Student: How can a binder grip a surface that mixes glutamines and other polar groups with a few hydrophobic side chains, spread over helices and strands? That is the problem at this site on a bacterial acylphosphatase, and the binder is a nanobody.

The target sequence is: MKSHDPANNRPTTAIRVMISGRVQGVGFRYSTQQQAQQLGVCGWVRNRRDGTVEALFEGDAALVQDAVAWCHQGPAAAQVQTVETCRENPQQLSDFEILPTV

The starting nanobody is: DVQLVESGGGLVQPGGSLRLSCAASGRTSSIYVMGWFRQAPGKEREFIGAIFKSVESPYYAVSEKGRFTISRDNSKNTLYLQMNSLRPEDTAVYYCAADVNKPGRPRLSGLAYWGQGTLVTVSS

Here is the predicted structure of the unmutated complex.
């Protein structure tokens, strides 16, 4: 998306996160979906079989930044130890989904 | 309540280094996030990075390219920003911010407590 297009002037950012700690079985995926919806970012979240939670956030850069910041805390029952991030190419997602465990 | 006081700003030449400090006082045991922001003249406030309670590594803004390092001295309730390879575009007022509240609302632009800021000028 070009930054000079008035209809698409807002930059879209996509960030993938890998979250480790006591993060599965604590409502993390549901809480992430709720946070993403409240912020107005799109993407997905899923558990991984190695015990981590993985998410992709896509949207306005400032809102994506807030979503990633929230992942450092998570829901009340979580104990986050690490949050690793990677910039991704935007895929023009339209909602925020919980995906199957991989 | 939490009070935050930044220090260490000043005039520095391009390529130089500077370390900023942010001393927290008050209900410091309740702080779950402390972070650095900056605001250049005529620009919006920009997130630099933050440290969250119990998380091993600082969270840096996506735009940050490794010239800045955030660290914390828990014994002094002090957050640091080490800035290296400074450039004229790093000229700004640098702010420390913190929050003592729970999950569900850690919007980086909406942290509850802010310092007064310290001016950094990078100029020849």
């Amino acid at each position: 998306m070009k930054s000079h297009d008035p209809a698409n002037n807002r930059p879209t950012t996509a960030i993938r996160v890998m979250i480790s700690g006591r993060v599965q079985g604590v409502g993390f995926r549901y809480s992430t979906q709720q946070q993403a919806q409240q912020l107005g970012v799109c993407g997905w979240v899923r558990n991984r079989r190695d015990g981590t939670v993985e998410a992709l956030f896509e949207g306005d850069a400032a809102l994506v930044q807030d979503a990633v910041a929230w992942c450092h805390q998570g829901p009340a029952a979580a104990q986050v130890q690490t949050v690793e991030t990677c910039r991704e190419n935007p895929q023009q997602l339209s909602d925020f989904e919980i995906l199957p465990t991989v | 309540d939490v009070q935050l006081v930044e220090s260490g700003g000043g005039l520095v030449q391009p390529g130089g280094s500077l370390r900023l400090s942010c001393a927290a006082s008050g209900r410091t045991s309740s702080i779950y996030v402390m972070g650095w922001f900056r605001q250049a003249p005529g620009k919006e406030r920009e997130f630099i990075g933050a440290i969250f309670k119990s998380v091993e590594s600082p969270y840096y803004a996506v735009s940050e390219k490794g010239r800045f390092t955030i660290s914390r001295d828990n014994s002094k309730n002090t957050l640091y920003l080490q800035m290296n390879s400074l450039r004229p575009e790093d000229t700004a007022v640098y702010y420390c911010a913190a929050d003592v509240n729970k999950p569900g609302r850690p919007r980086l632009s909406g942290l509850a407590y802010w310092g007064q800021g310290t001016l950094v000028t990078v100029s020849s």

Tutor: The complexes are all computed models, so both structures and outcomes are predictions rather than measurements. Numbering runs sequentially along each chain, with no antibody scheme. Each trial edits the parent, meaning the best nanobody so far.

Student: What happens with Glu56 to Pro, in CDR2?

Tutor: It scores below the parent. Glu56 packs against the target's Gln81 and Thr82 and hydrogen-bonds to Gln81, including backbone to backbone. Proline only grazes Gln81, and the binder's Phe47 loses target Gln65. Proline's constrained backbone, which lacks an amide hydrogen, probably suits this pairing poorly.

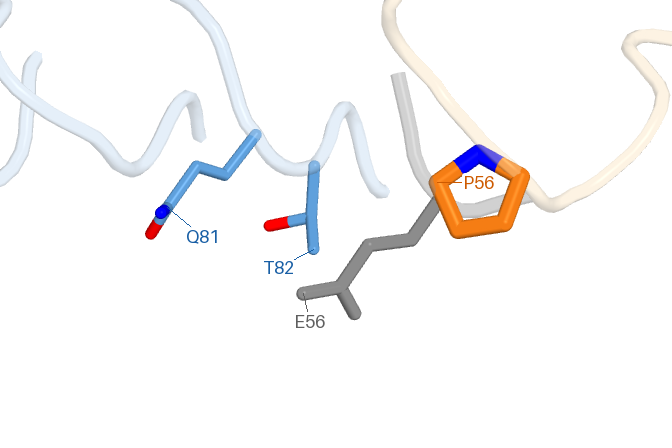
Glu56 to Pro, with the old side chain gray, the new one orange, and target Gln81 and Thr82 blue. Throughout, dashed lines are the polar contacts of just the one model drawn; some don't hold up in repeat predictions, and the text doesn't count them.

Student: And next door, Val55 to Lys?

Tutor: Predicted binding is far weaker. Valine rests against target His72 and Val80, whereas the lysine variant has no reliable pose. A long, charged side chain may be hard to accommodate there.

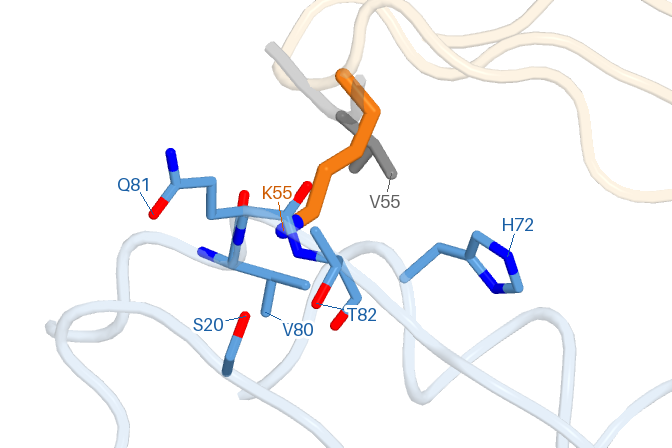
Val55 to Lys, overlaid on the parent's pose near target His72 and Val80.

Student: What about Phe52 to Asp, also in CDR2?

Tutor: The predicted effect is strongly negative. The ring covers target Ala69 and His72, and with aspartate the binder cannot be placed confidently. Presumably a small carboxylate cannot replace that broad nonpolar contact with the helix.

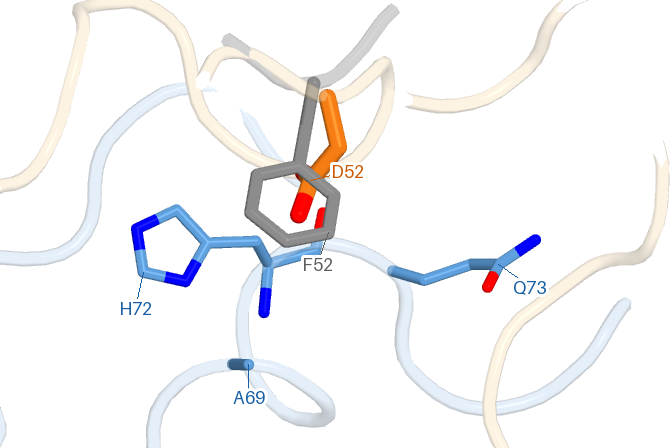
Phe52 to Asp, overlaid on the parent's pose near target Ala69, His72 and Gln73.

Student: How does Val55 to Gln fare?

Tutor: It scores far below the parent. Again, no dependable pose shows what replaces valine's packing. Glutamine is neutral, so charge alone seems insufficient to explain this position's sensitivity.

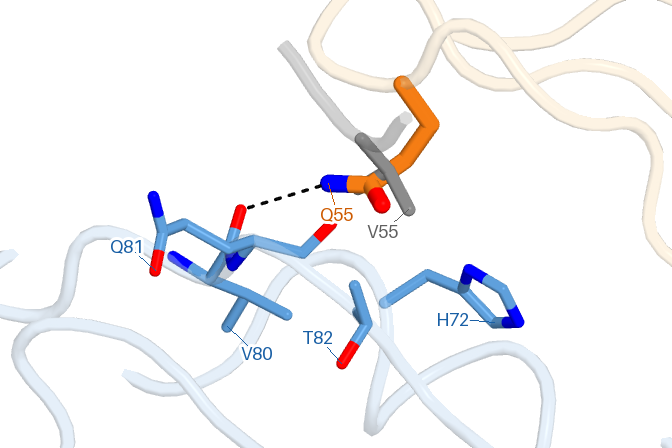
Val55 to Gln, with target His72, Val80, Gln81 and Thr82.

Student: What does Ser57 to Thr do in CDR2?

Tutor: The modelled interface improves, and the edit is kept. Serine has no consistent contact, but threonine packs against target Thr82 and hydrogen-bonds to the Val83 backbone. Its extra methyl may add packing while orienting the hydroxyl toward the strand. Elsewhere, binder Arg105 meets target Gln35, and binder Tyr32 leaves target Gln73.

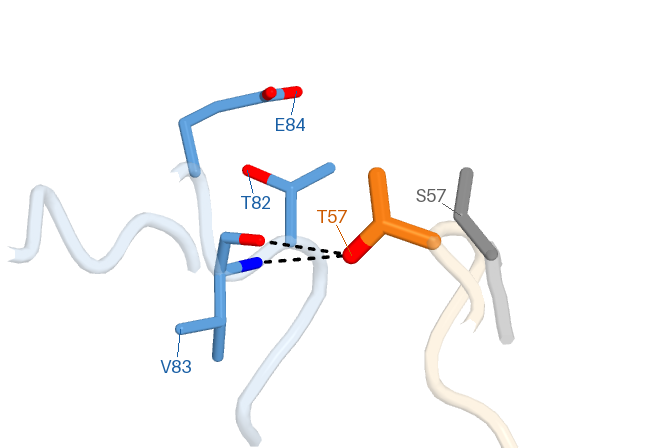
Ser57 to Thr, with target Thr82, Val83 and Glu84.

Student: In CDR3, what about Pro106 to Glu?

Tutor: The modelled interface deteriorates sharply. Proline lies against target Trp70 and Gln73, while glutamate only brushes Gln73. The binder's Arg105 and Tyr32 contacts also revert. A carboxylate is probably a poor substitute for a nonpolar ring beside tryptophan.

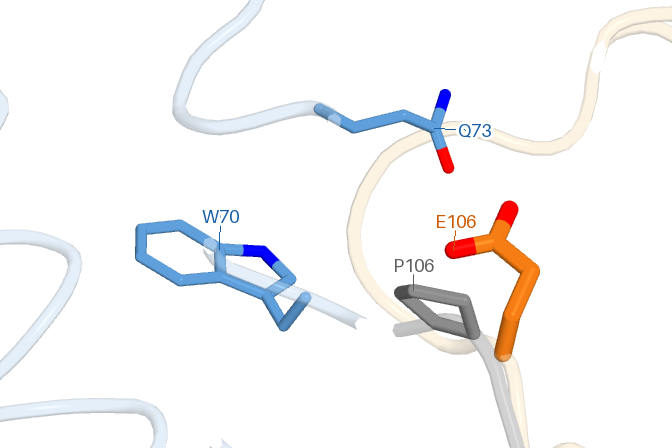
Pro106 to Glu, with target Trp70 and Gln73.

Student: And Val55 to Ile?

Tutor: Predicted binding is much weaker. Isoleucine keeps target His72 but loses Val80, and binder Glu56 loses its hydrogen bonds to target Gln81. At target Gln65, a backbone hydrogen bond from binder Val62 appears as Phe47's packing disappears. One extra carbon seems enough to disturb the neighboring strand pairing.

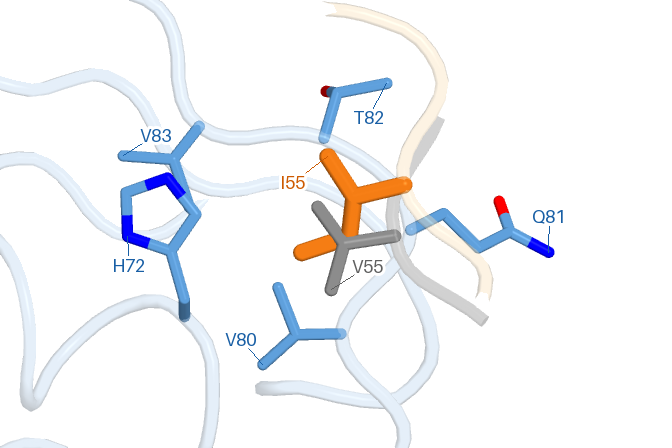
Val55 to Ile, with target His72 and Val80 through Val83.

Student: What comes of Ser54 to Gly, in CDR2?

Tutor: It scores above the parent and is carried forward. Both residues merely skim target Val80 and Gln81, so the contacts don't explain the gain. Glycine might let the loop turn more comfortably.

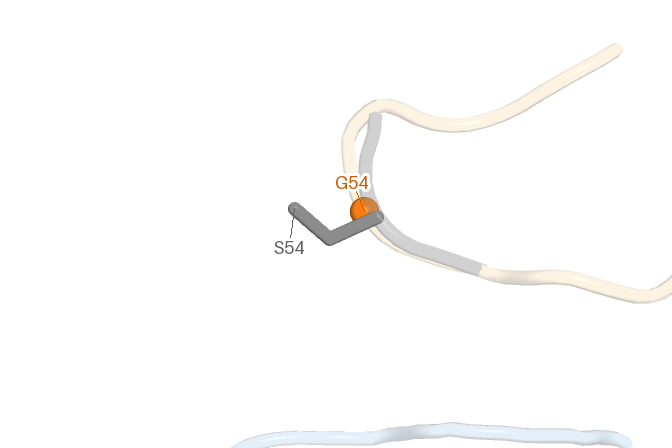
Ser54 to Gly, with no target residue close enough to draw.

Student: How about Pro106 to Ile?

Tutor: The predicted effect is positive, so Ile106 joins Thr57 and Gly54. In this parent, proline packs only against target Trp70, while isoleucine reaches Ala69, Trp70 and Gln73. A larger hydrophobic side chain appears to cover this helix face better, consistent with glutamate's poor showing.

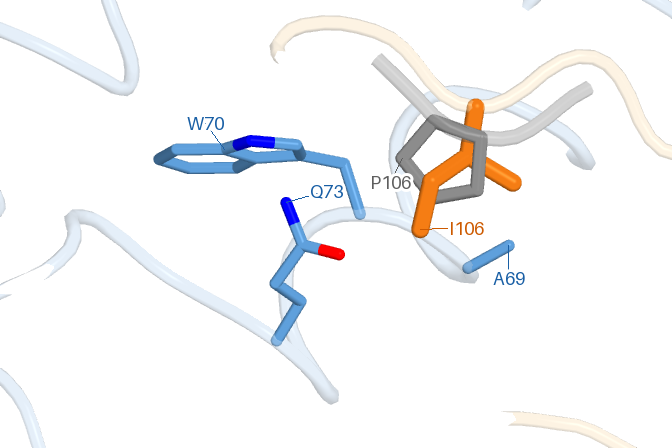
Pro106 to Ile, with target Ala69, Trp70 and Gln73.

Student: What happens with Leu108 to Arg, also in CDR3?

Tutor: It scores far below the parent. Leucine packs against target Gln65 and Ala69, and its backbone hydrogen-bonds to Asp66. The arginine variant's placement is uncertain, so a mismatch in length or charge is only an inference.

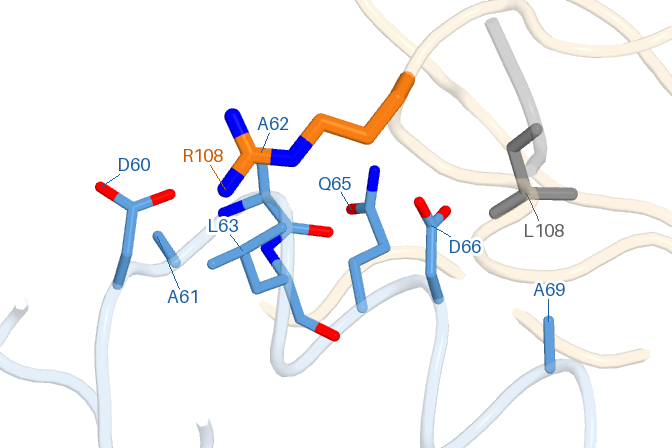
Leu108 to Arg, overlaid on the parent's pose near target Gln65, Asp66 and Ala69.

Student: And Val55 to Gly?

Tutor: The modelled interface deteriorates greatly. Glycine gives up target His72 and scarcely reaches Val80 and Gln81. Binder Glu56 also loses target Thr82, although binder Tyr32 regains target Gln73. Valine's bulk apparently fills a space that matters.

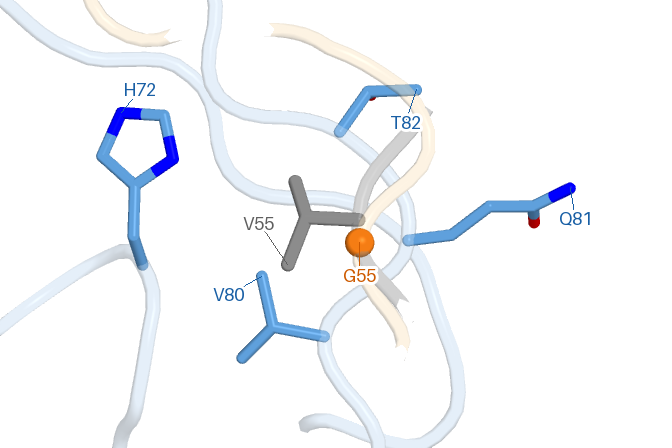
Val55 to Gly, with target His72, Val80, Gln81 and Thr82.

Student: What does Leu108 to Asp give?

Tutor: Much weaker predicted binding. Aspartate holds none of leucine's contacts. Other packing rearranges too, with binder Phe52 trading target Ala69 for Gln73, and binder Val62 trading target Ile15 for Gln65. Since either charge does badly here, the position probably needs nonpolar packing.

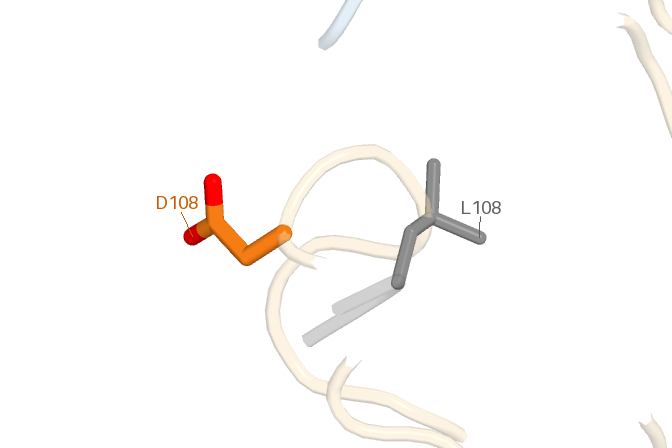
Leu108 to Asp, with the parent overlaid on the new pose and no target residue close enough to draw.

Student: What about Glu56 to Ser?

Tutor: It scores level with the parent, which keeps Glu56. Serine loses the packing on target Gln81 and Thr82, but preserves the backbone pairing with Gln81 and makes another hydrogen bond to that residue's backbone. Alongside proline's result, this suggests the main chain matters more here than the side chain.

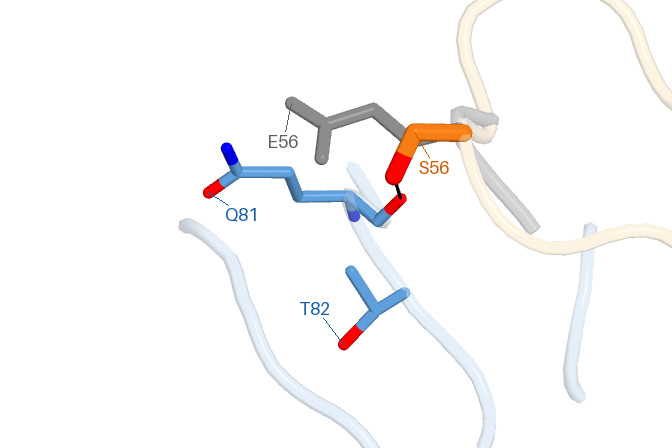
Glu56 to Ser, with target Gln81 and Thr82.

Student: How does Tyr59 to Ser fare, in CDR2?

Tutor: The predicted effect is heavily negative. Tyrosine spans target Val68, Ala69 and His72 and hydrogen-bonds to the Gln65 backbone. Serine retains only His72, probably because it is too short. A new backbone hydrogen bond from binder Val62 to target Gln65 does not compensate.

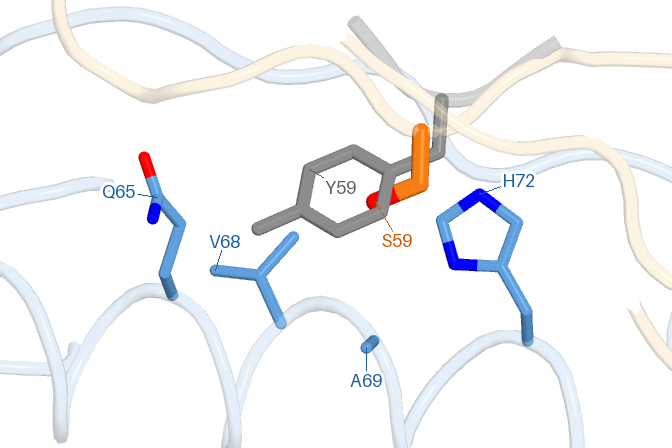
Tyr59 to Ser, with target Gln65, Val68, Ala69 and His72.

Student: And Val55 to Phe?

Tutor: This trial scores far below the parent. The ring keeps target His72 and Val80 and adds Gln81, Thr82 and Val83. Yet, among other shifts, binder Glu56 loses its hydrogen bonds to target Gln81 and binder Phe47 leaves target Gln65, as with isoleucine. The added bulk seems to buy contact at the expense of strand pairing.

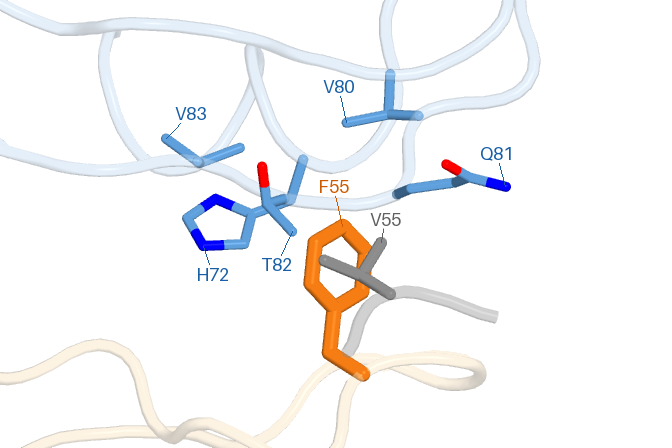
Val55 to Phe, with target His72 and Val80 through Val83.

Student: In CDR3, what does Pro103 to Thr do?

Tutor: Predicted binding is about the same, and proline stays. Its backbone hydrogen bond to target Gln73 gives way to a glancing contact, suggesting that this bond is dispensable.

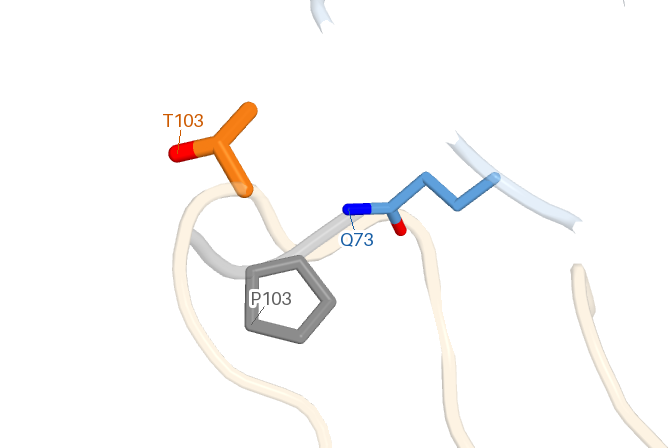
Pro103 to Thr, with target Gln73.

Student: What about Arg105 to Asn, in the same loop?

Tutor: The predicted effect is neutral, so the parent stands. Both residues make only marginal contact with target Gln35 and Gln38, which may explain the tolerance. Binder Gly104 gains a backbone hydrogen bond to target Trp70 without evident benefit.

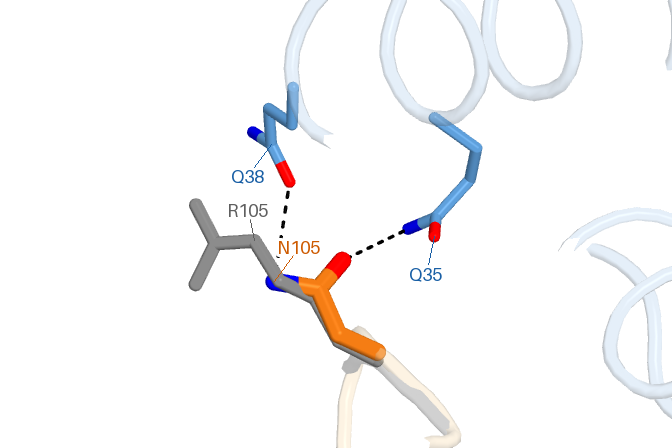
Arg105 to Asn, with target Gln35 and Gln38.

Student: And nearby, Arg107 to His?

Tutor: It roughly ties with the parent and is not kept. Arginine hardly reaches target Asp66, whereas histidine hydrogen-bonds to it. The contacts don't explain why that brings no gain.

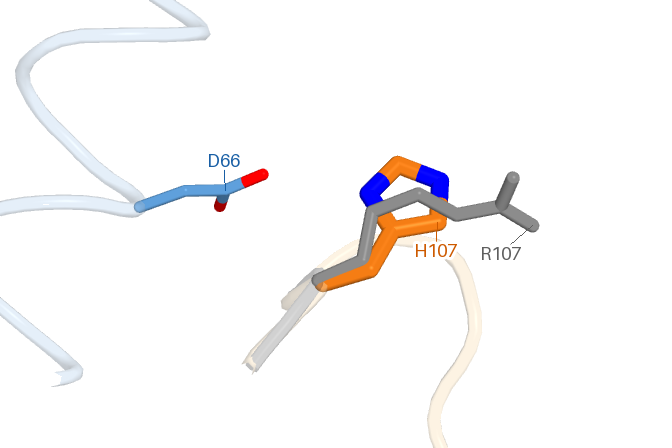
Arg107 to His, with target Asp66.

Student: Which design is best overall?

Tutor: The one combining Ser54 to Gly, Ser57 to Thr and Pro106 to Ile. It scores far above the start, and its interface is confidently modelled.

Its sequence is: DVQLVESGGGLVQPGGSLRLSCAASGRTSSIYVMGWFRQAPGKEREFIGAIFKGVETPYYAVSEKGRFTISRDNSKNTLYLQMNSLRPEDTAVYYCAADVNKPGRIRLSGLAYWGQGTLVTVSS

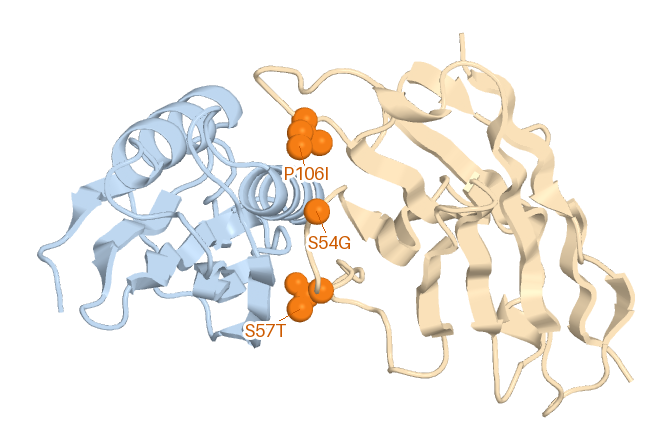
The final complex, with the target pale blue, the binder pale orange, and side chains that differ from the start as orange spheres.

Student: So what does this target want from a binder?

Tutor: The predictions favor nonpolar cover for the target helix from Gln65 to Gln73. The binder supplies it with aromatic Phe52 and Tyr59 and aliphatic Ile106 and Leu108, all touching target Ala69.

Along the target strand from Gln81 to Val83, they favor backbone hydrogen bonding, with glutamate or serine at binder position 56 and threonine at 57. Between helix and strand, binder position 55 prefers compact, hydrophobic valine to every alternative tried, and glycine is favored at 54. Positions 103, 105 and 107 each tolerate the one edit tried.

The models argue against charge at binder positions 52, 55, 106 and 108, proline at 56, shortening Tyr59, and making Val55 either larger or smaller.